# Shaping a nanobody against a strand and helix of RusA

The nanobody studied here covers a surface of the crossover junction endodeoxyribonuclease RusA where an N-terminal strand runs beside a helix and the loop that follows it. This surface offers tyrosine, leucine and proline side chains, bordered by charged residues. Every structure and outcome described is a prediction, and none comes from a binding experiment.

Target sequence: MKQRFEIPYKPDSMNTHWRIAKNGGQYLSKAGREFRDNVQNYIKLYKYKTYEKSVKVKLDLYFADKRTRDLDNYFKGILDSFKGFLYVDDKQIDKIEATKHIGAGKNYFIIEVEELQ

Starting nanobody: DVQLVESGGGLVQPGGSLRLSCAASGFDVRGYVLGWFRQAPGKEREFIGAISWKLGNTFYAVSVKGRFTISRDNSKNTLYLQMNSLRPEDTAVYYCAATDLTFGEPLFNWAYWGQGTLVTVSS

Residues are numbered sequentially along each chain, without an antibody numbering scheme. Initially, binder Val33, Ala50, Ser52 and Phe59 surround target Leu45, while binder Val33, Thr99 and Leu101 meet target Tyr46. The framework's Phe47 rests on target Pro8 and Tyr42. Each trial mutates the current lead, the best nanobody so far.

## Trial 1: I51M, L101R

Ile51 in CDR2 grazes target Leu45. Leu101 in CDR3 lies against target Tyr46 and Lys47, sharing a backbone hydrogen bond with the latter. The variant is far inferior by the score and has no reliable pose. Arginine may be repelled by Lys47, although the two mutations cannot be separated.

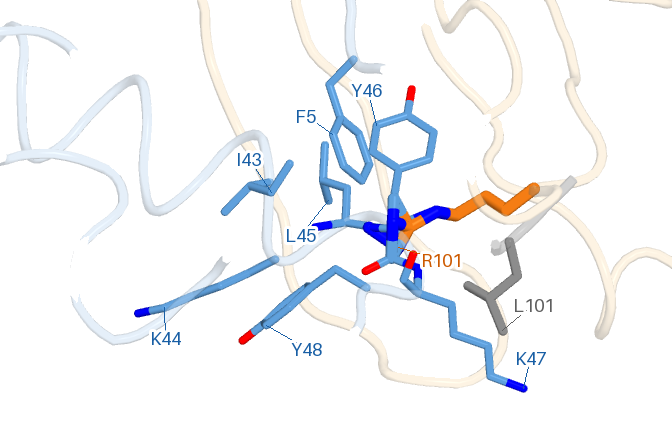
L101R near target Tyr46 and Lys47, with the old side chain gray, the new one orange and target residues blue. Dashes in these pictures mark polar contacts in a single prediction; the text counts only contacts that most of the models share.

## Trial 2: I51F, L55F, F59Y, F103L

Phe59 in CDR2 contacts target Tyr9, Asn41, Tyr42 and Leu45, whereas binder Ile51, Leu55 and Phe103 only skim the target between Lys44 and Tyr46. By the score, the combination is far inferior, and its placement is uncertain. A hydroxyl may fit poorly at position 59, but any of the mutations could be responsible.

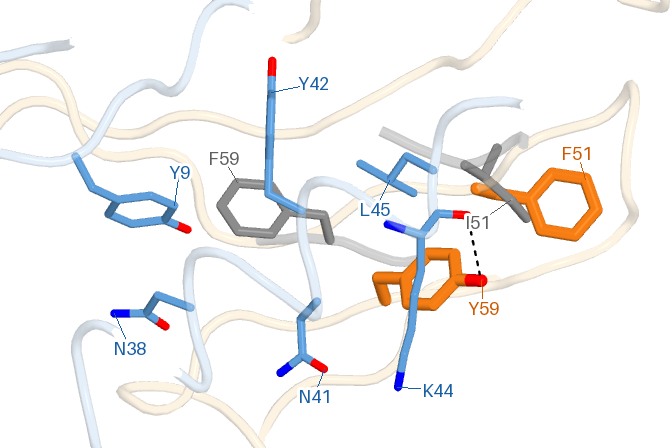
F59Y and I51F with target Tyr9, Asn41, Tyr42 and Leu45.

## Trial 3: F108I, W110M

In CDR3, Phe108 lightly touches target Lys106, and Trp110 brushes target Tyr42 and Tyr46. Removing both aromatic side chains proves greatly inferior by the score. No dependable complex emerges, perhaps because one of them supports the loop's shape.

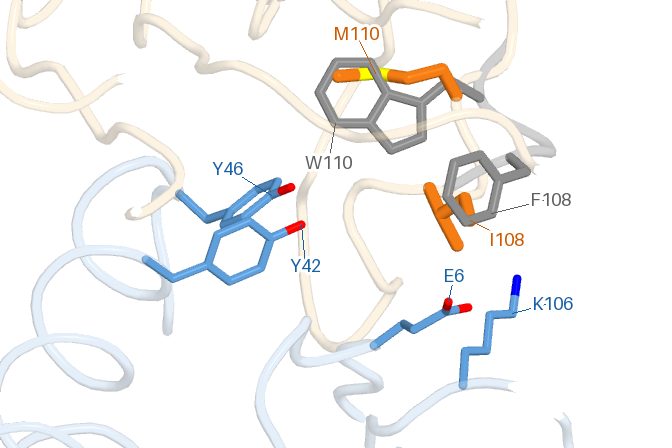
W110M and F108I with target Tyr42, Tyr46 and Lys106.

## Trial 4: S52W, L101Y

Ser52 in CDR2 sits against target Leu45, and binder Leu101 against target Tyr46 and Lys47. The result is far inferior by the score, with no settled pose. Both mutations add bulk where the chains already meet, so crowding is plausible.

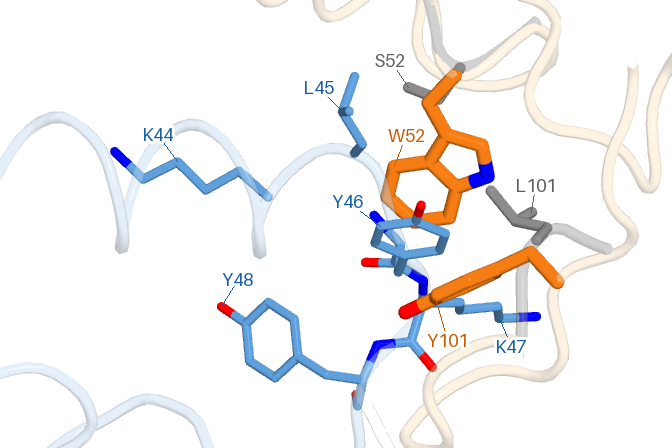
L101Y and S52W around target Leu45, Tyr46 and Lys47.

## Trial 5: N57I

Asn57 in CDR2 leans on target Lys44 and hydrogen-bonds to its backbone. This mutation alone leaves the design far inferior by the score and without a reliable placement. Isoleucine's side chain cannot form that bond, which suggests that the polar contact matters.

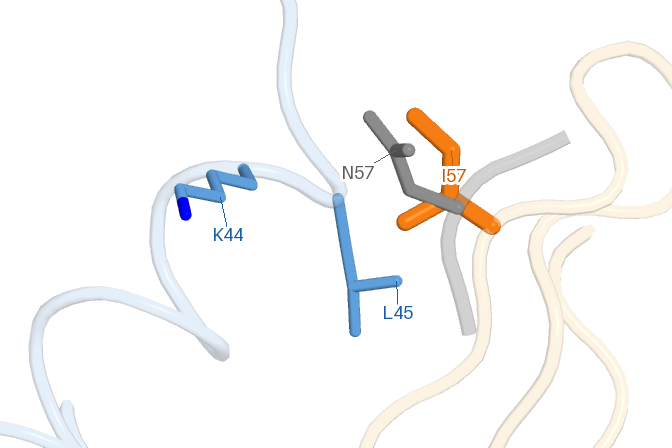
N57I beside target Lys44 and Leu45.

## Trial 6: L107W

Leu107 in CDR3 touches target Pro8, and its backbone bonds to target Glu6. Tryptophan is far inferior by the score. The complex cannot be modelled with confidence, possibly because the large ring keeps the backbone from approaching the strand.

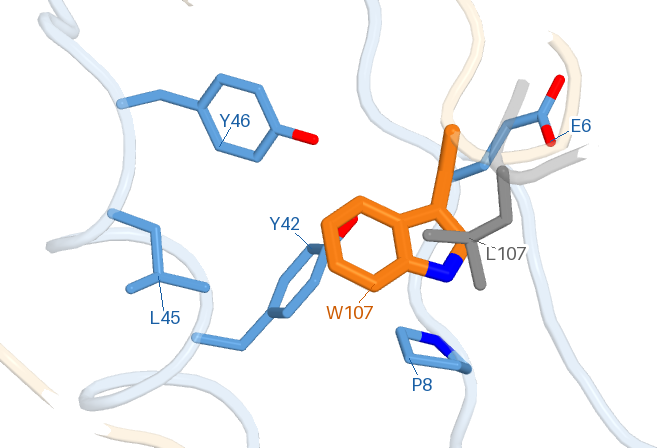
L107W near target Glu6, Pro8 and Tyr42.

## Trial 7: I51V, L107D

These mutations shorten binder Ile51, at the edge of target Leu45, and put a charge in place of binder Leu107, beside target Glu6 and Pro8. The pair is far inferior by the score and yields no trustworthy pose, so the starting design remains the current lead. Aspartate probably suits the nonpolar proline poorly, though I51V may contribute.

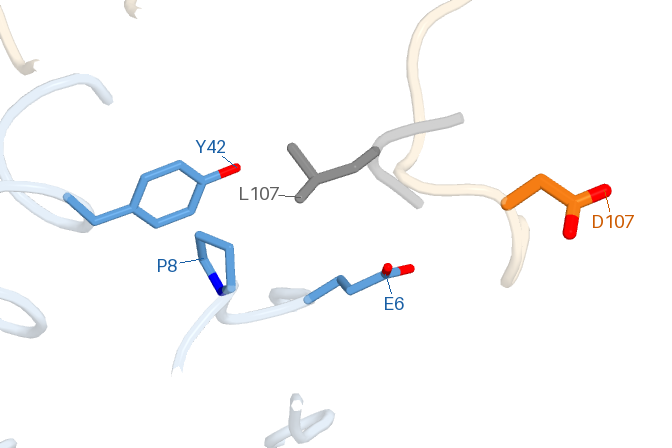
L107D with target Glu6, Pro8 and Tyr42.

## Trial 8: E105G

Glu105 in CDR3 makes only glancing contact with target Glu6. Glycine is superior by the score, and this variant becomes the current lead. Gly105 forms a backbone-to-backbone hydrogen bond with Glu6, while binder Leu107 gains packing against target Glu6 and Tyr108. Losing the side chain probably removes repulsion between the glutamates and lets the loop bend toward the strand.

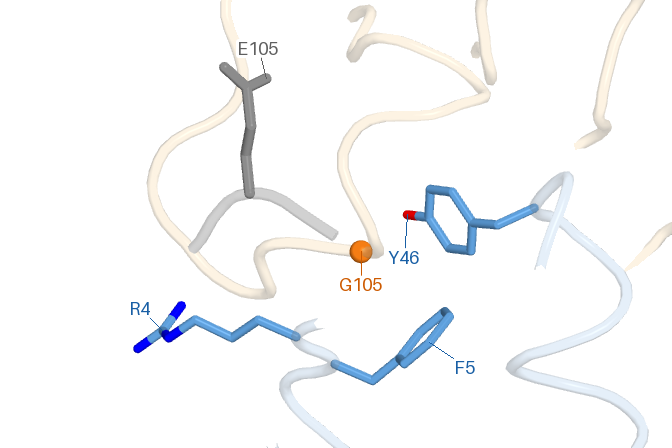
E105G beside target Arg4, Phe5 and Tyr46.

## Trial 9: G105D, F108R

Binder Gly105 holds the backbone bond to target Glu6, and binder Phe108 now rests on target Lys106 and Tyr108. Replacing both is far inferior by the score, leaving the pose unresolved. Aspartate returns negative charge near Glu6 and arginine brings positive charge near Lys106, so either could be repelled.

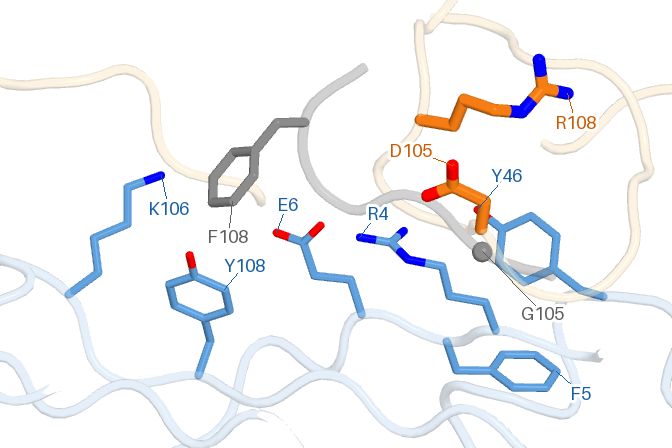
G105D and F108R with target Glu6, Lys106 and Tyr108.

## Trial 10: F103R, W110Y

Binder Phe103 and Trp110 have marginal contacts with target Arg4 and Tyr46, respectively. The variant is superior by the score, and both mutations are carried forward. Arg103 finds no stable partner, and Tyr110 still only grazes Tyr46. Elsewhere, binder Phe59 trades target Tyr9 for Asn38, while framework Val62 and Phe47 pick up target Tyr9 and Pro8, respectively. The mutated residues' own contacts do not explain the gain.

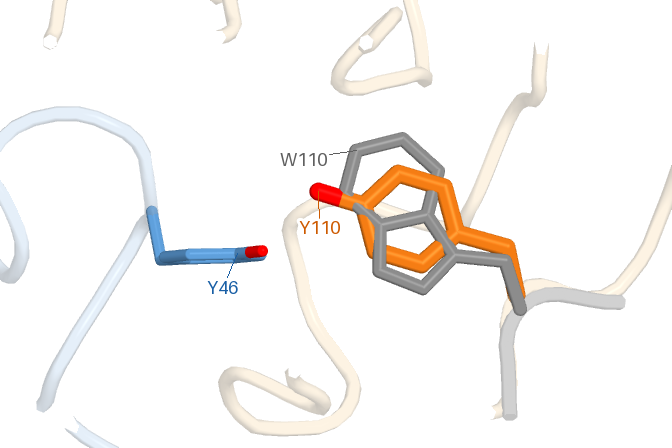
W110Y next to target Tyr46.

## Trial 11: L107I

Binder Leu107 lies against target Glu6, Pro8 and Tyr108, with its backbone bonded to Glu6. Its isomer is inferior by the score and is not kept. Isoleucine retains these contacts and adds target Ile7. However, binder Gly105 loses a backbone bond that the current lead makes with target Arg4, while gaining one to target Tyr42. Branching close to the backbone may disturb the loop's pairing with the strand.

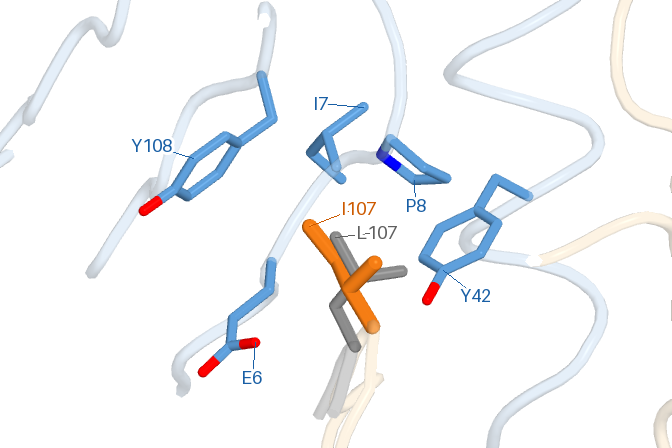
L107I among target Glu6, Ile7, Pro8 and Tyr108.

## Trial 12: F59P, G104E

Binder Phe59 spans target Pro8, Asn38, Asn41, Tyr42 and Leu45, while binder Gly104 skims target Arg4, Phe5 and Tyr46. By the score this variant is far inferior, and no convincing pose is found. Proline removes a broad aromatic contact and may distort the binder's backbone, although G104E could share the blame.

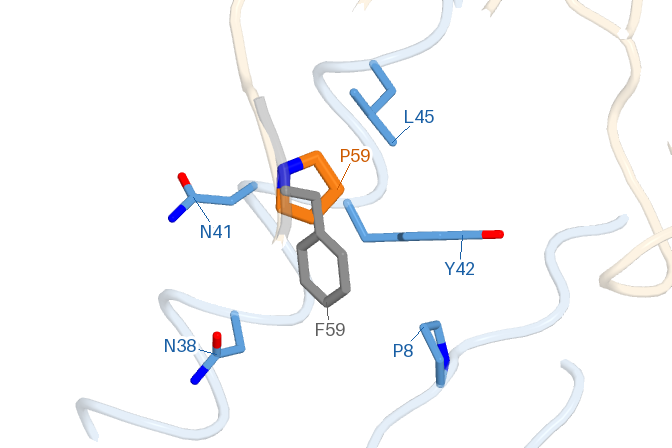
F59P facing target Pro8, Asn38, Asn41, Tyr42 and Leu45.

## Trial 13: L101A, G104D, P106L, F108S

In CDR3, Leu101 contacts target Lys47, and Gly104 lies loosely by target Arg4. Pro106 touches target Tyr46 and bonds through its backbone to target Tyr42, while Phe108 meets target Lys106. The combination is superior by the score and becomes the current lead.

Asp104 forms a salt bridge with target Arg4 and packs against target Gln3, and Leu106 also reaches Arg4. Ala101 keeps the backbone bond to Lys47, Ser108 merely brushes target Glu6, and binder Gly105 takes over the bond to Tyr42. Engaging Arg4 plausibly outweighs losses such as binder Leu107's contact with target Pro8, but no mutation is tested alone.

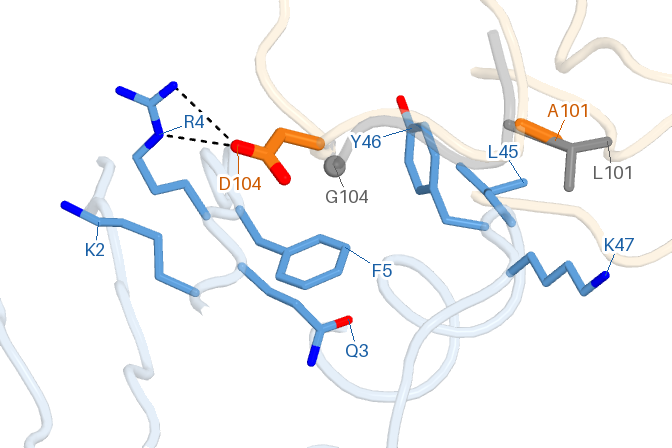
G104D and L101A with target Gln3, Arg4 and Lys47.

## Trial 14: G105K, S108G

The backbone of binder Gly105 bonds to target Arg4, Glu6 and Tyr42, while binder Ser108 scarcely reaches Glu6. The pair is far inferior by the score. Lys105 keeps both strand bonds, packs against target Phe5 and Tyr46, and bonds to the backbone of target Lys47, but binder Thr99 loses Tyr46. The added contacts leave the decline unexplained; strain at 105 or extra flexibility at 108 is possible.

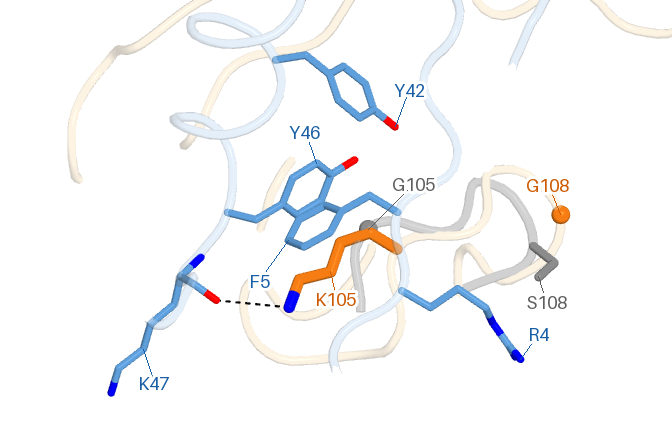
G105K and S108G with target Arg4, Phe5, Tyr46 and Lys47.

## Trial 15: S52T, F59P, D100E, Y110S

Binder Ser52 touches target Leu45, binder Phe59 covers the helix and target Pro8, and binder Asp100 and Tyr110 graze target Tyr46. Together the mutations are far inferior by the score. Thr52 and Glu100 keep similar contacts, but Ser110 disengages and Pro59 loses target Pro8 and Asn38. Binder Asn57 also loses its bond to target Lys44, and binder Glu44 its salt bridge to target Lys106. A poorer fit of CDR2 on the helix is one possible cause.

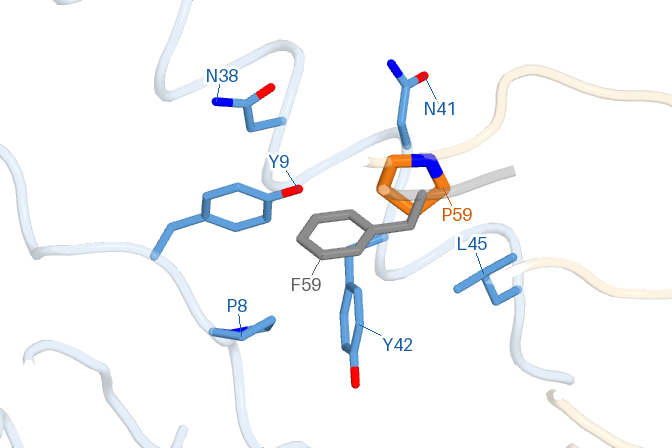
F59P near target Pro8, Asn38, Tyr42 and Leu45.

## Trial 16: T58S, Y110N

Thr58 in CDR2 lightly contacts target Asn41 and Leu45, as binder Tyr110 does target Tyr46. The variant is far inferior by the score and lacks a credible pose. Every variant without an aromatic residue at 110 fares badly, suggesting a structural role, though each carries other mutations.

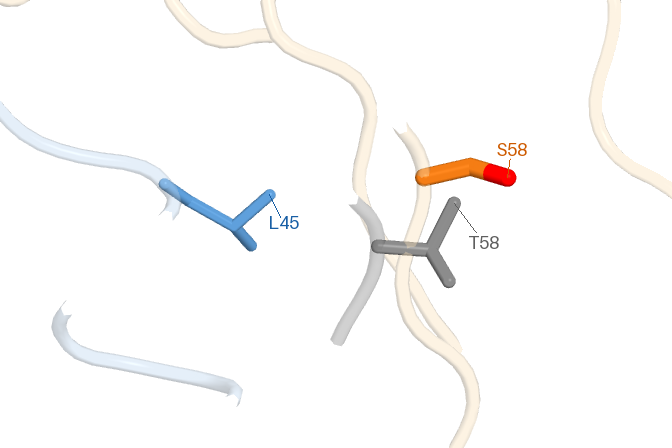
T58S beside target Leu45.

## The resulting design and what RusA favors

The best design comes from trial 13 and is far superior to the start by the score, with a confidently predicted interface. It carries L101A, F103R, G104D, E105G, P106L, F108S and W110Y, all in CDR3.

Final sequence: DVQLVESGGGLVQPGGSLRLSCAASGFDVRGYVLGWFRQAPGKEREFIGAISWKLGNTFYAVSVKGRFTISRDNSKNTLYLQMNSLRPEDTAVYYCAATDATRDGLLSNYAYWGQGTLVTVSS

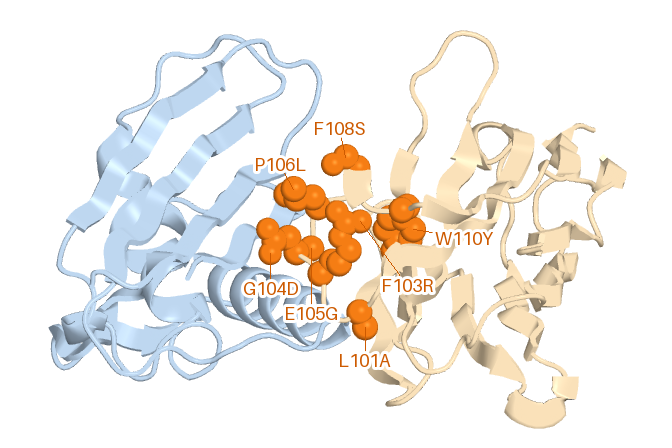
The final complex, with the target pale blue, the binder pale orange and side chains that differ from the start as orange spheres.

Along the target's strand, the predictions favor a CDR3 that pairs its backbone with Arg4 and Glu6. Glycine is preferred at binder position 105 and leucine at 107, both supported by single mutations. An acidic residue at 104 and a nonpolar one at 106 appear to suit target Arg4, and alanine suffices for the backbone bond at 101, although these changes arrive together.

Over the helix and its adjoining loop, the predictions favor keeping binder Asn57 for its hydrogen bond and Phe59 for broad packing. Small binder residues at 33, 50, 52 and 99 enclose target Leu45 and Tyr46, and an aromatic residue at 110 seems worth retaining. The predictions disfavor isoleucine at 57 and tryptophan or isoleucine at 107. Less certainly, they argue against charge at 105 or 107, proline at 59, and large side chains at 52 or 101.